# Tuning a minibinder against a PTS IIA subunit

The target was PTS sugar transporter subunit IIA from a Spirochaetaceae bacterium, possibly a single domain of it: MLKEALSQDLVTVGLSVRNKQEVIDALLDMLCSTGKVKDRRQALQDILANEQRMSTGLEQGIAIPHAKTDAVDEMIACVAVSDRKIDFESIDHKPAHIFIMTLSPKGQTGPHMKFLAEVSRLLKDKKAREKVVAARDSAELFELLTG

We began with this 64-residue minibinder: SIKEELKLVRAYKKGLRKAVKELEKSPDDEEAKSKIKMYKFLLRILDNWEEDLKEEERREKRRQ

Folding the sequences together gives this model.
């Protein structure tokens, strides 16, 4: 359940970012605020390496930057909706505005996979995506993701 | 263990591939097309994770 992985302070709307690098930095800063990222530089390197391996810009305005990293001891995640659409080098060449970042320790594939499956199940529905984009604040977005 | 993680990844991939195959029977259904794209994205992630787990398994065997 997304409720187990998210808290309201890990969900934000109106993220003020201009490009892909700023998105990644802002999301990682959100995760760092938990105190659970032991090495921000390592986490960033692992996220960028994974992005180089495959674009994490999914179609339909969603991007899911993620990494397996020794910088965390448990799976952590955050969700943001940006105030503008961002070129995330998505496969369909369309911009993204719904972002989910996950970090997981190596060797803990199950929780990471379950989280991604749950997010995908929720966001494959167009009406759900529209509500997420229209959320007015973090509390509303959190309720939409976990309700 | 790495072996348990590999088994889990492979089970998820099998389920996703089956779901994609079923959805492909409805090629003009826009909802099915959307689900296929999401599931193929997940399959690409799981392919990478499986590759990483196999490499880690090889590294463990060499150290032992």

The binder laid its second helix across a largely hydrophobic target patch that included Met54, Leu58, Ile64, Met113 and Leu116, bordered by the charged Arg53, Glu59 and Lys124. Its first helix reached target Thr109 and Met113.

Every structure and binding change here was computed, and none was measured. Each variant was built on, and compared with, the best design so far, which we'll call the template.

## 1. N48Q

The N48Q variant was predicted to bind about as readily as the template. Binder Asn48 had hydrogen-bonded through backbone to target Arg53, while glutamine only leaned against it. New bonds from binder Ser34 may have compensated. We kept asparagine.

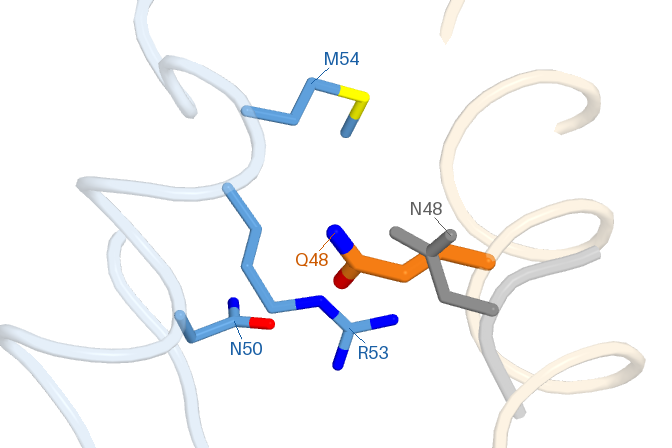
N48Q beside target Arg53 and Met54, with the old side chain gray, the new one orange and target residues blue. Dashes in these pictures mark polar contacts in a single prediction; the discussion ignores those that don't recur across predictions.

## 2. S34G/M38F

Binding-wise, S34G/M38F was a predicted improvement. Both swaps lay in the second helix. Position 34 only grazed the target before and after, but Phe38 kept methionine's contacts with target Leu58 and Ser120 and added Ile64 and Val119. The ring plausibly filled this hydrophobic hollow better, though the swaps arrived together. Both entered the template.

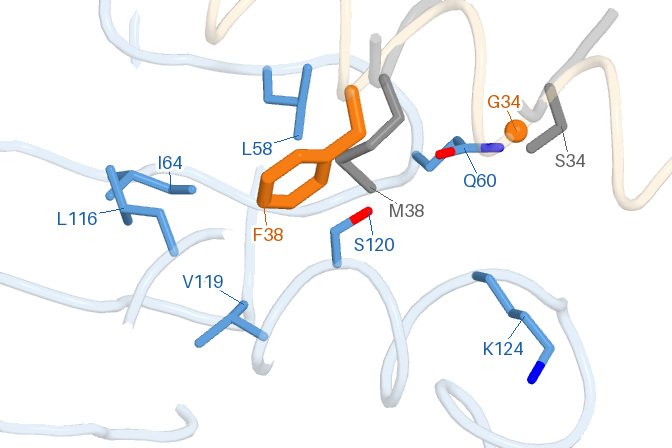
S34G/M38F near target Leu58, Ile64, Val119, Ser120 and Lys124.

## 3. L53Y

With L53Y, the binder's modelled hold was stronger. Leu53, late in the second helix, had made no lasting target contact. Tyrosine reached the target's loop at Gly107 and hydrogen-bonded to Thr109, so its length and hydroxyl apparently put an idle position to work. It was carried forward.

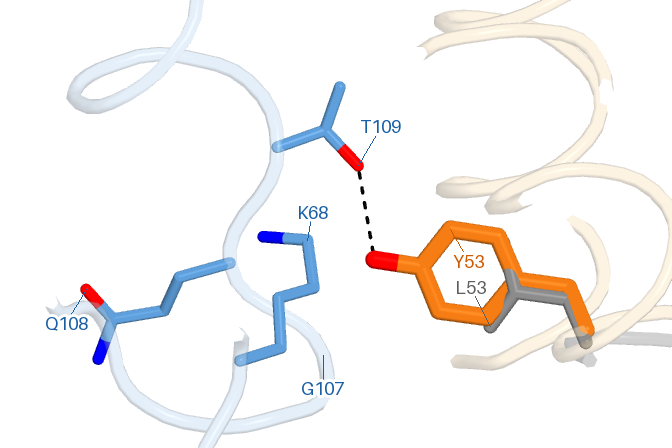
L53Y beside target Lys68, Gly107, Gln108 and Thr109.

## 4. F38M

Reverting with F38M was expected to give poorer binding. In this template, Phe38 touched target Leu58, Ile62, Ser120 and Leu123, and methionine lost Ile62 and Leu123. This isolated the ring's value, and phenylalanine stayed.

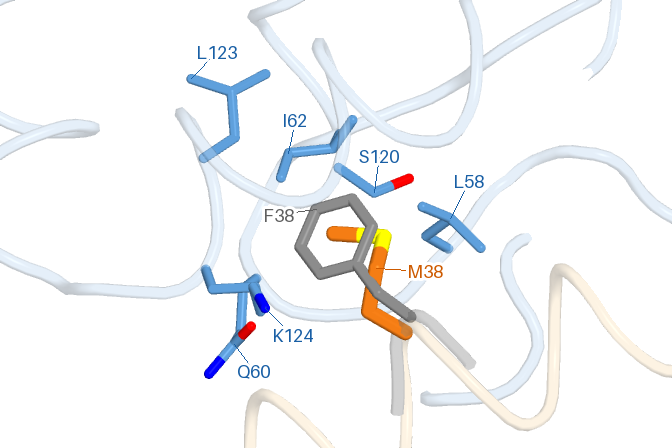
F38M among target Leu58, Ile62, Ser120 and Leu123.

## 5. Y12H/I45Y

The Y12H/I45Y variant was predicted to associate far less readily. Binder Tyr12 had rested on target Thr109 and Met113, and Ile45 on Met54 and His66. Afterwards, the binder could not be placed reliably. Tyrosine may have crowded position 45, but we couldn't separate the swaps, and neither was kept.

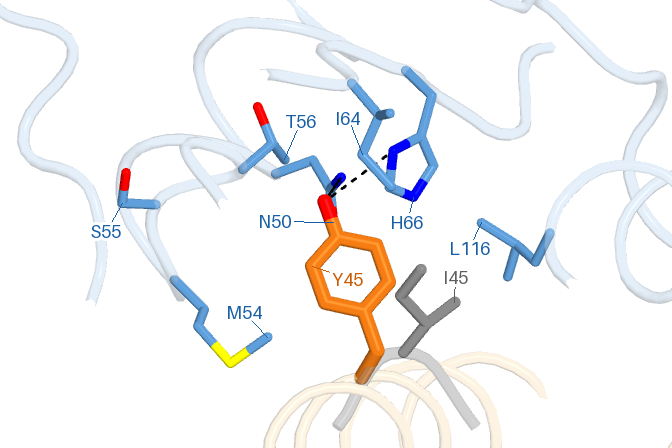
I45Y near target Met54, Ile64, His66 and Leu116.

## 6. E31L/N48D

Predicted binding was impaired by E31L/N48D. Binder position 31 gave up a salt bridge to target Lys124 for simple packing, while Asp48 traded the backbone hydrogen bond to target Arg53 for a salt bridge. Binder Phe41 and Ile45 also slipped off target Met54. Blame was unclear, and the template stood.

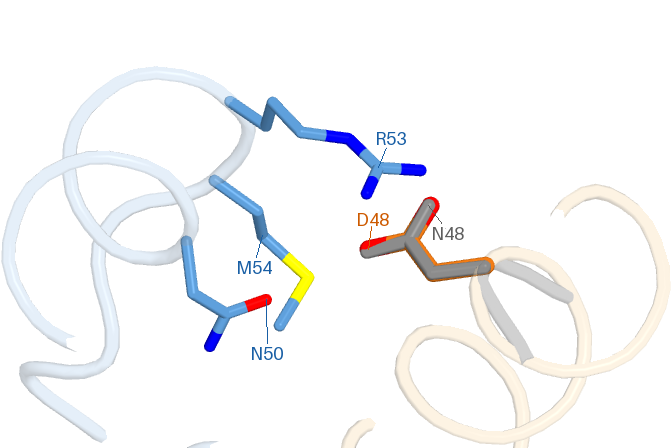
N48D beside target Arg53 and Met54.

## 7. F38Y

In the F38Y variant, the computed hold was essentially unchanged. Tyrosine lost target Ile62 and Leu123 but gained Ile64 and a hydrogen bond to the backbone of Leu116. The trade seemed even, and we retained Phe38.

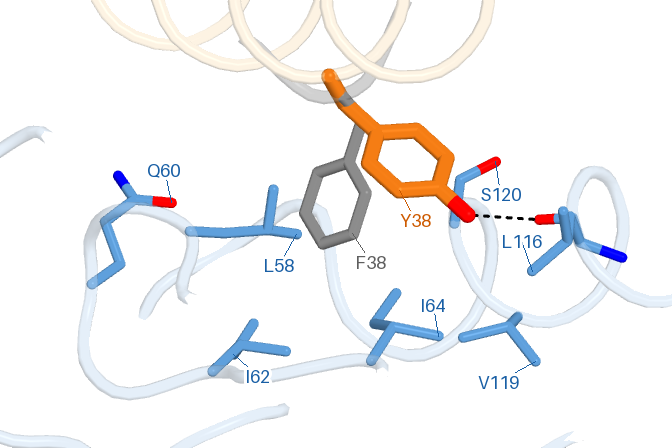
F38Y among target Leu58, Ile62, Ile64, Leu116 and Ser120.

## 8. F38L/L42I/D52R

With F38L/L42I/D52R, binding was expected to be much poorer, and no dependable pose emerged. The swaps removed the ring at 38, reshaped a side chain lying on target Met113 and Leu116, and reversed the charge that had paired with target Arg53. Any of these could have hurt, and all were dropped.

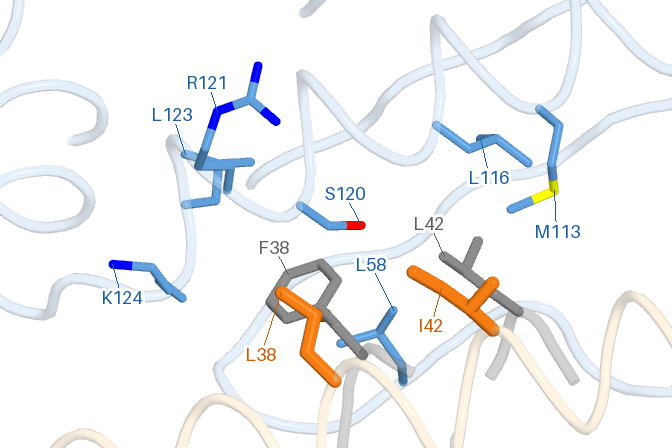
F38L/L42I near target Leu58, Met113, Leu116, Ser120 and Leu123.

## 9. F41I

The F41I variant was predicted to bind far less readily. Phe41, midway along the second helix, had spanned target Met54, Thr56, Leu58 and Ile64. Isoleucine held only Leu58 and picked up Ile91, and neighboring contacts fell away too. Hydrophobicity without the ring's breadth seemed insufficient, so Phe41 stayed.

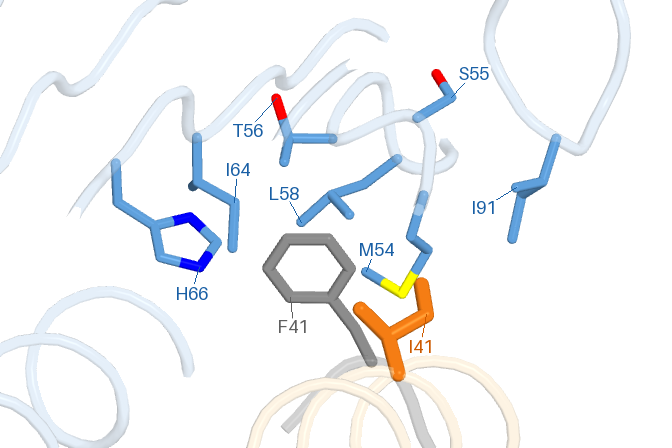
F41I among target Met54, Thr56, Leu58, Ile64 and Ile91.

## 10. K35G

For predicted binding, K35G was a large improvement. Binder Lys35 had pressed against target Lys124, putting two positive side chains together, whereas glycine scarcely reached it. Relief of repulsion or crowding may have let the helix settle, since binder Phe38 now also met target Val119. This became the template.

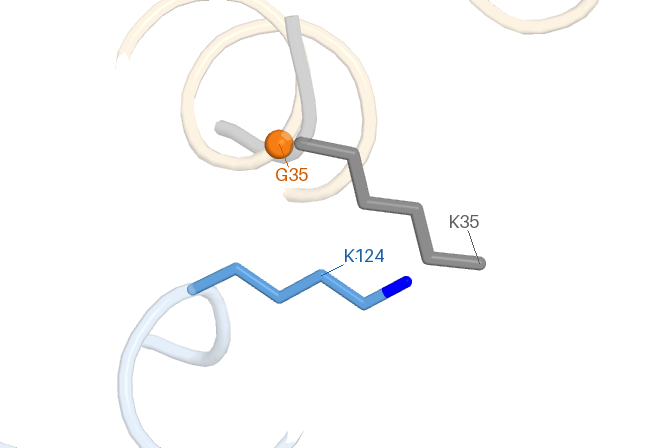
K35G opposite target Lys124.

## 11. E5Y/L46E

With E5Y/L46E, the modelled hold was far weaker, and the binder's position became uncertain. Glu5, in the first helix, had hydrogen-bonded to target Thr109 and its backbone, and Leu46 had covered target Met113. Disrupting those bonds or putting a charge against methionine could each have been costly. Neither swap was retained.

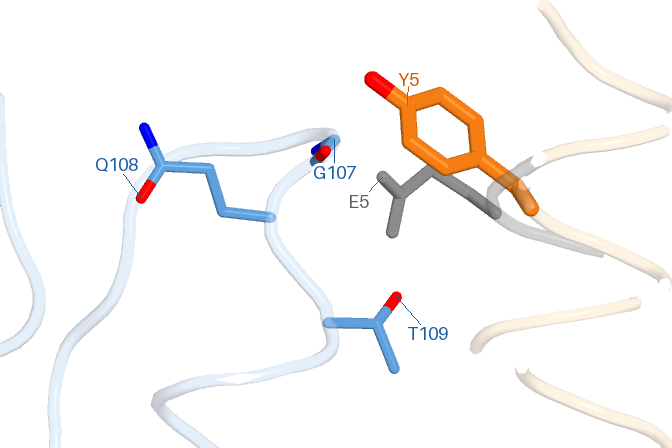
E5Y, laid onto the earlier design's pose, beside target Gly107, Gln108 and Thr109.

## 12. Y12I/K37V/L42M

Making Y12I/K37V/L42M was expected to give better binding. Ile12 still touched target Met113. Val37 surrendered a salt bridge to target Glu59 but gained Leu58, and Met42 extended leucine's coverage of target Met113 and Leu116 to Ala117. Broader hydrophobic packing was a plausible cause, with the credit undivided. All three went into the template.

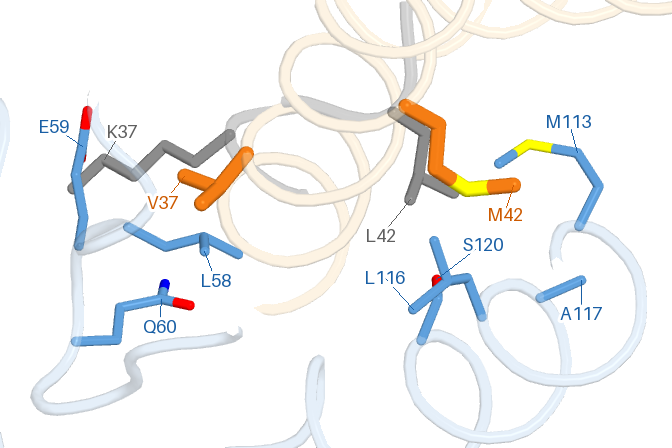
K37V/L42M near target Leu58, Glu59, Met113, Leu116 and Ala117.

## 13. I12Q/R17K/I45V

The I12Q/R17K/I45V variant was predicted to associate less readily. Binder Gln12 still met target Met113, now with a polar side chain, and position 17 had no steady contact either way. The shorter Val45 kept target Met54 and His66 but lost Met113. Poorer cover for that methionine may explain the result. We kept the template.

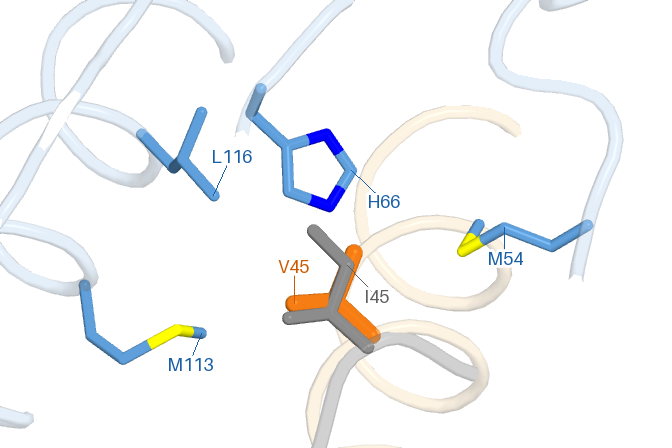
I45V among target Met54, His66, Met113 and Leu116.

## 14. E31L

E31L alone left predicted binding about unchanged. Binder Glu31 had paired with target Lys124 while sitting close to the like-charged Asp125, and leucine simply touched both. Attraction and repulsion may have roughly cancelled. This also cast suspicion on N48D in variant 6, although the template had since changed. Glu31 remained.

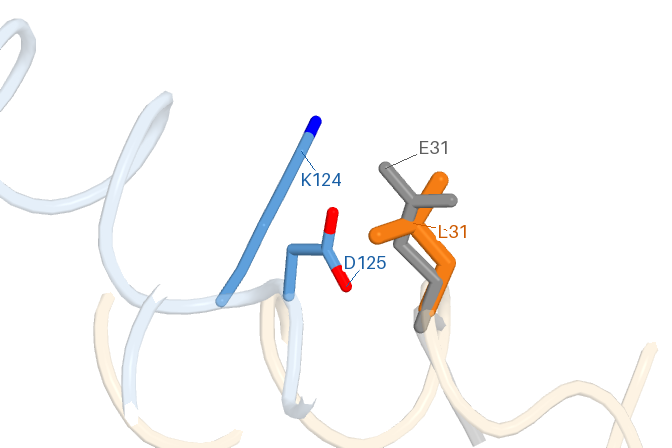
E31L beside target Lys124 and Asp125.

## 15. M42K

In the M42K variant, the computed hold was weaker. Lysine still lay along target Met113 and Leu116 but lost Ala117, and it brought a charge to a nonpolar surface, probably at the cost of shedding water. Met42 was retained.

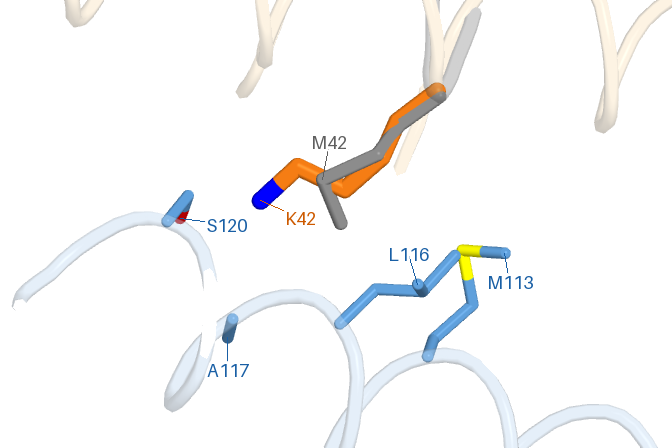
M42K against target Met113, Leu116, Ala117 and Ser120.

## 16. F38Y

On this later template, F38Y was expected to give poorer binding. Tyrosine lost target Ile62 and Val119, this time without a compensating backbone hydrogen bond, and binder Glu31 lost its salt bridge. The hydroxyl seemed tolerable only when it found a partner. Phenylalanine stayed.

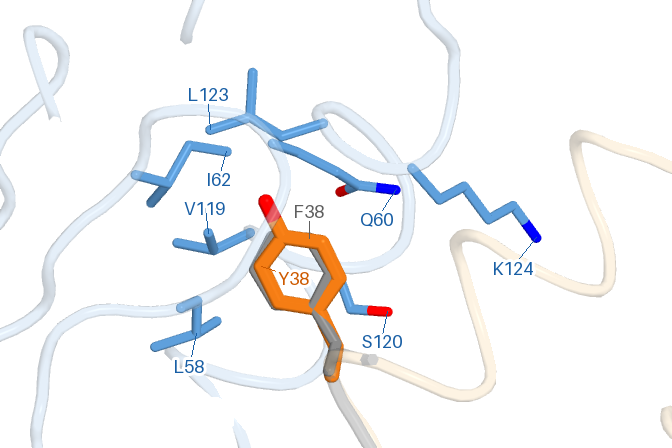
F38Y among target Leu58, Ile62, Val119, Ser120 and Leu123.

## 17. F41W

The F41W variant was predicted to bind less readily. Tryptophan kept phenylalanine's contacts and added target Leu116 and a hydrogen bond to the backbone of Ser55. But binder Val37 left target Leu58, Met42 left Met113, and Glu31 lost its salt bridge. The larger ring may have displaced its neighbors, and we kept Phe41.

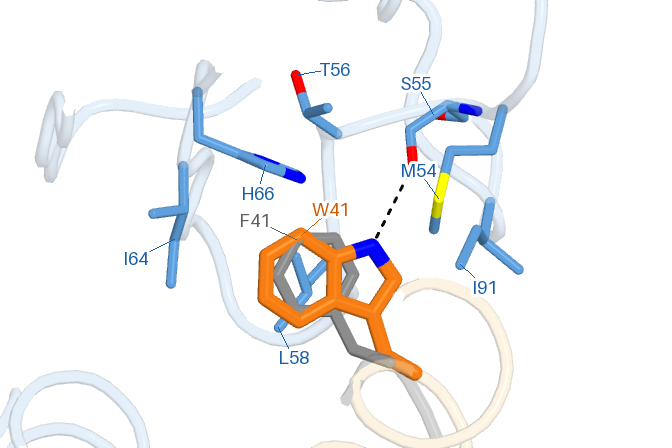
F41W among target Met54, Ser55, Thr56, Leu58, Ile64 and His66.

## What this target wants

The best design was variant 12, carrying Y12I/S34G/K35G/K37V/M38F/L42M/L53Y. It had a confidently modelled interface and was predicted to bind far better than the start: SIKEELKLVRAIKKGLRKAVKELEKSPDDEEAKGGIVFYKFMLRILDNWEEDYKEEERREKRRQ

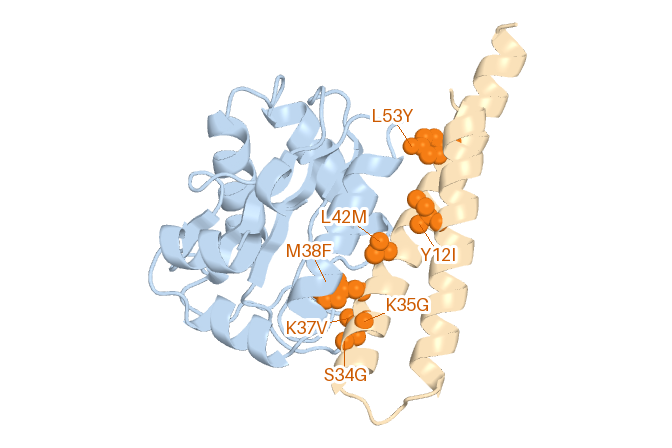
The final complex, with the target pale blue, the binder pale orange and side chains that differ from the start as orange spheres.

The predictions favored a hydrophobic face on the second helix, built around phenylalanines at binder positions 38 and 41. The first sat among target Leu58, Ile62, Val119 and Leu123, and the second spanned Met54, Ile64 and His66. Binder Ile12, Met42, Ile45, Leu46 and Trp49 surrounded target Met113, although among these only position 42 was changed alone.

At the edges, the predictions favored tyrosine at binder position 53, hydrogen-bonding to target Lys68 and Thr109, and glycine over lysine at 35, opposite target Lys124. Binder Glu5 bonded to target Thr109, and Asn48 and Asp52 engaged target Arg53 in the best design, while position 31 accepted glutamate or leucine.

What the predictions disfavored was shrinking either phenylalanine, enlarging 41 to tryptophan, leaving a hydroxyl unpaired at 38, placing lysine on the hydrophobic patch at 42, or setting a positive charge against target Lys124.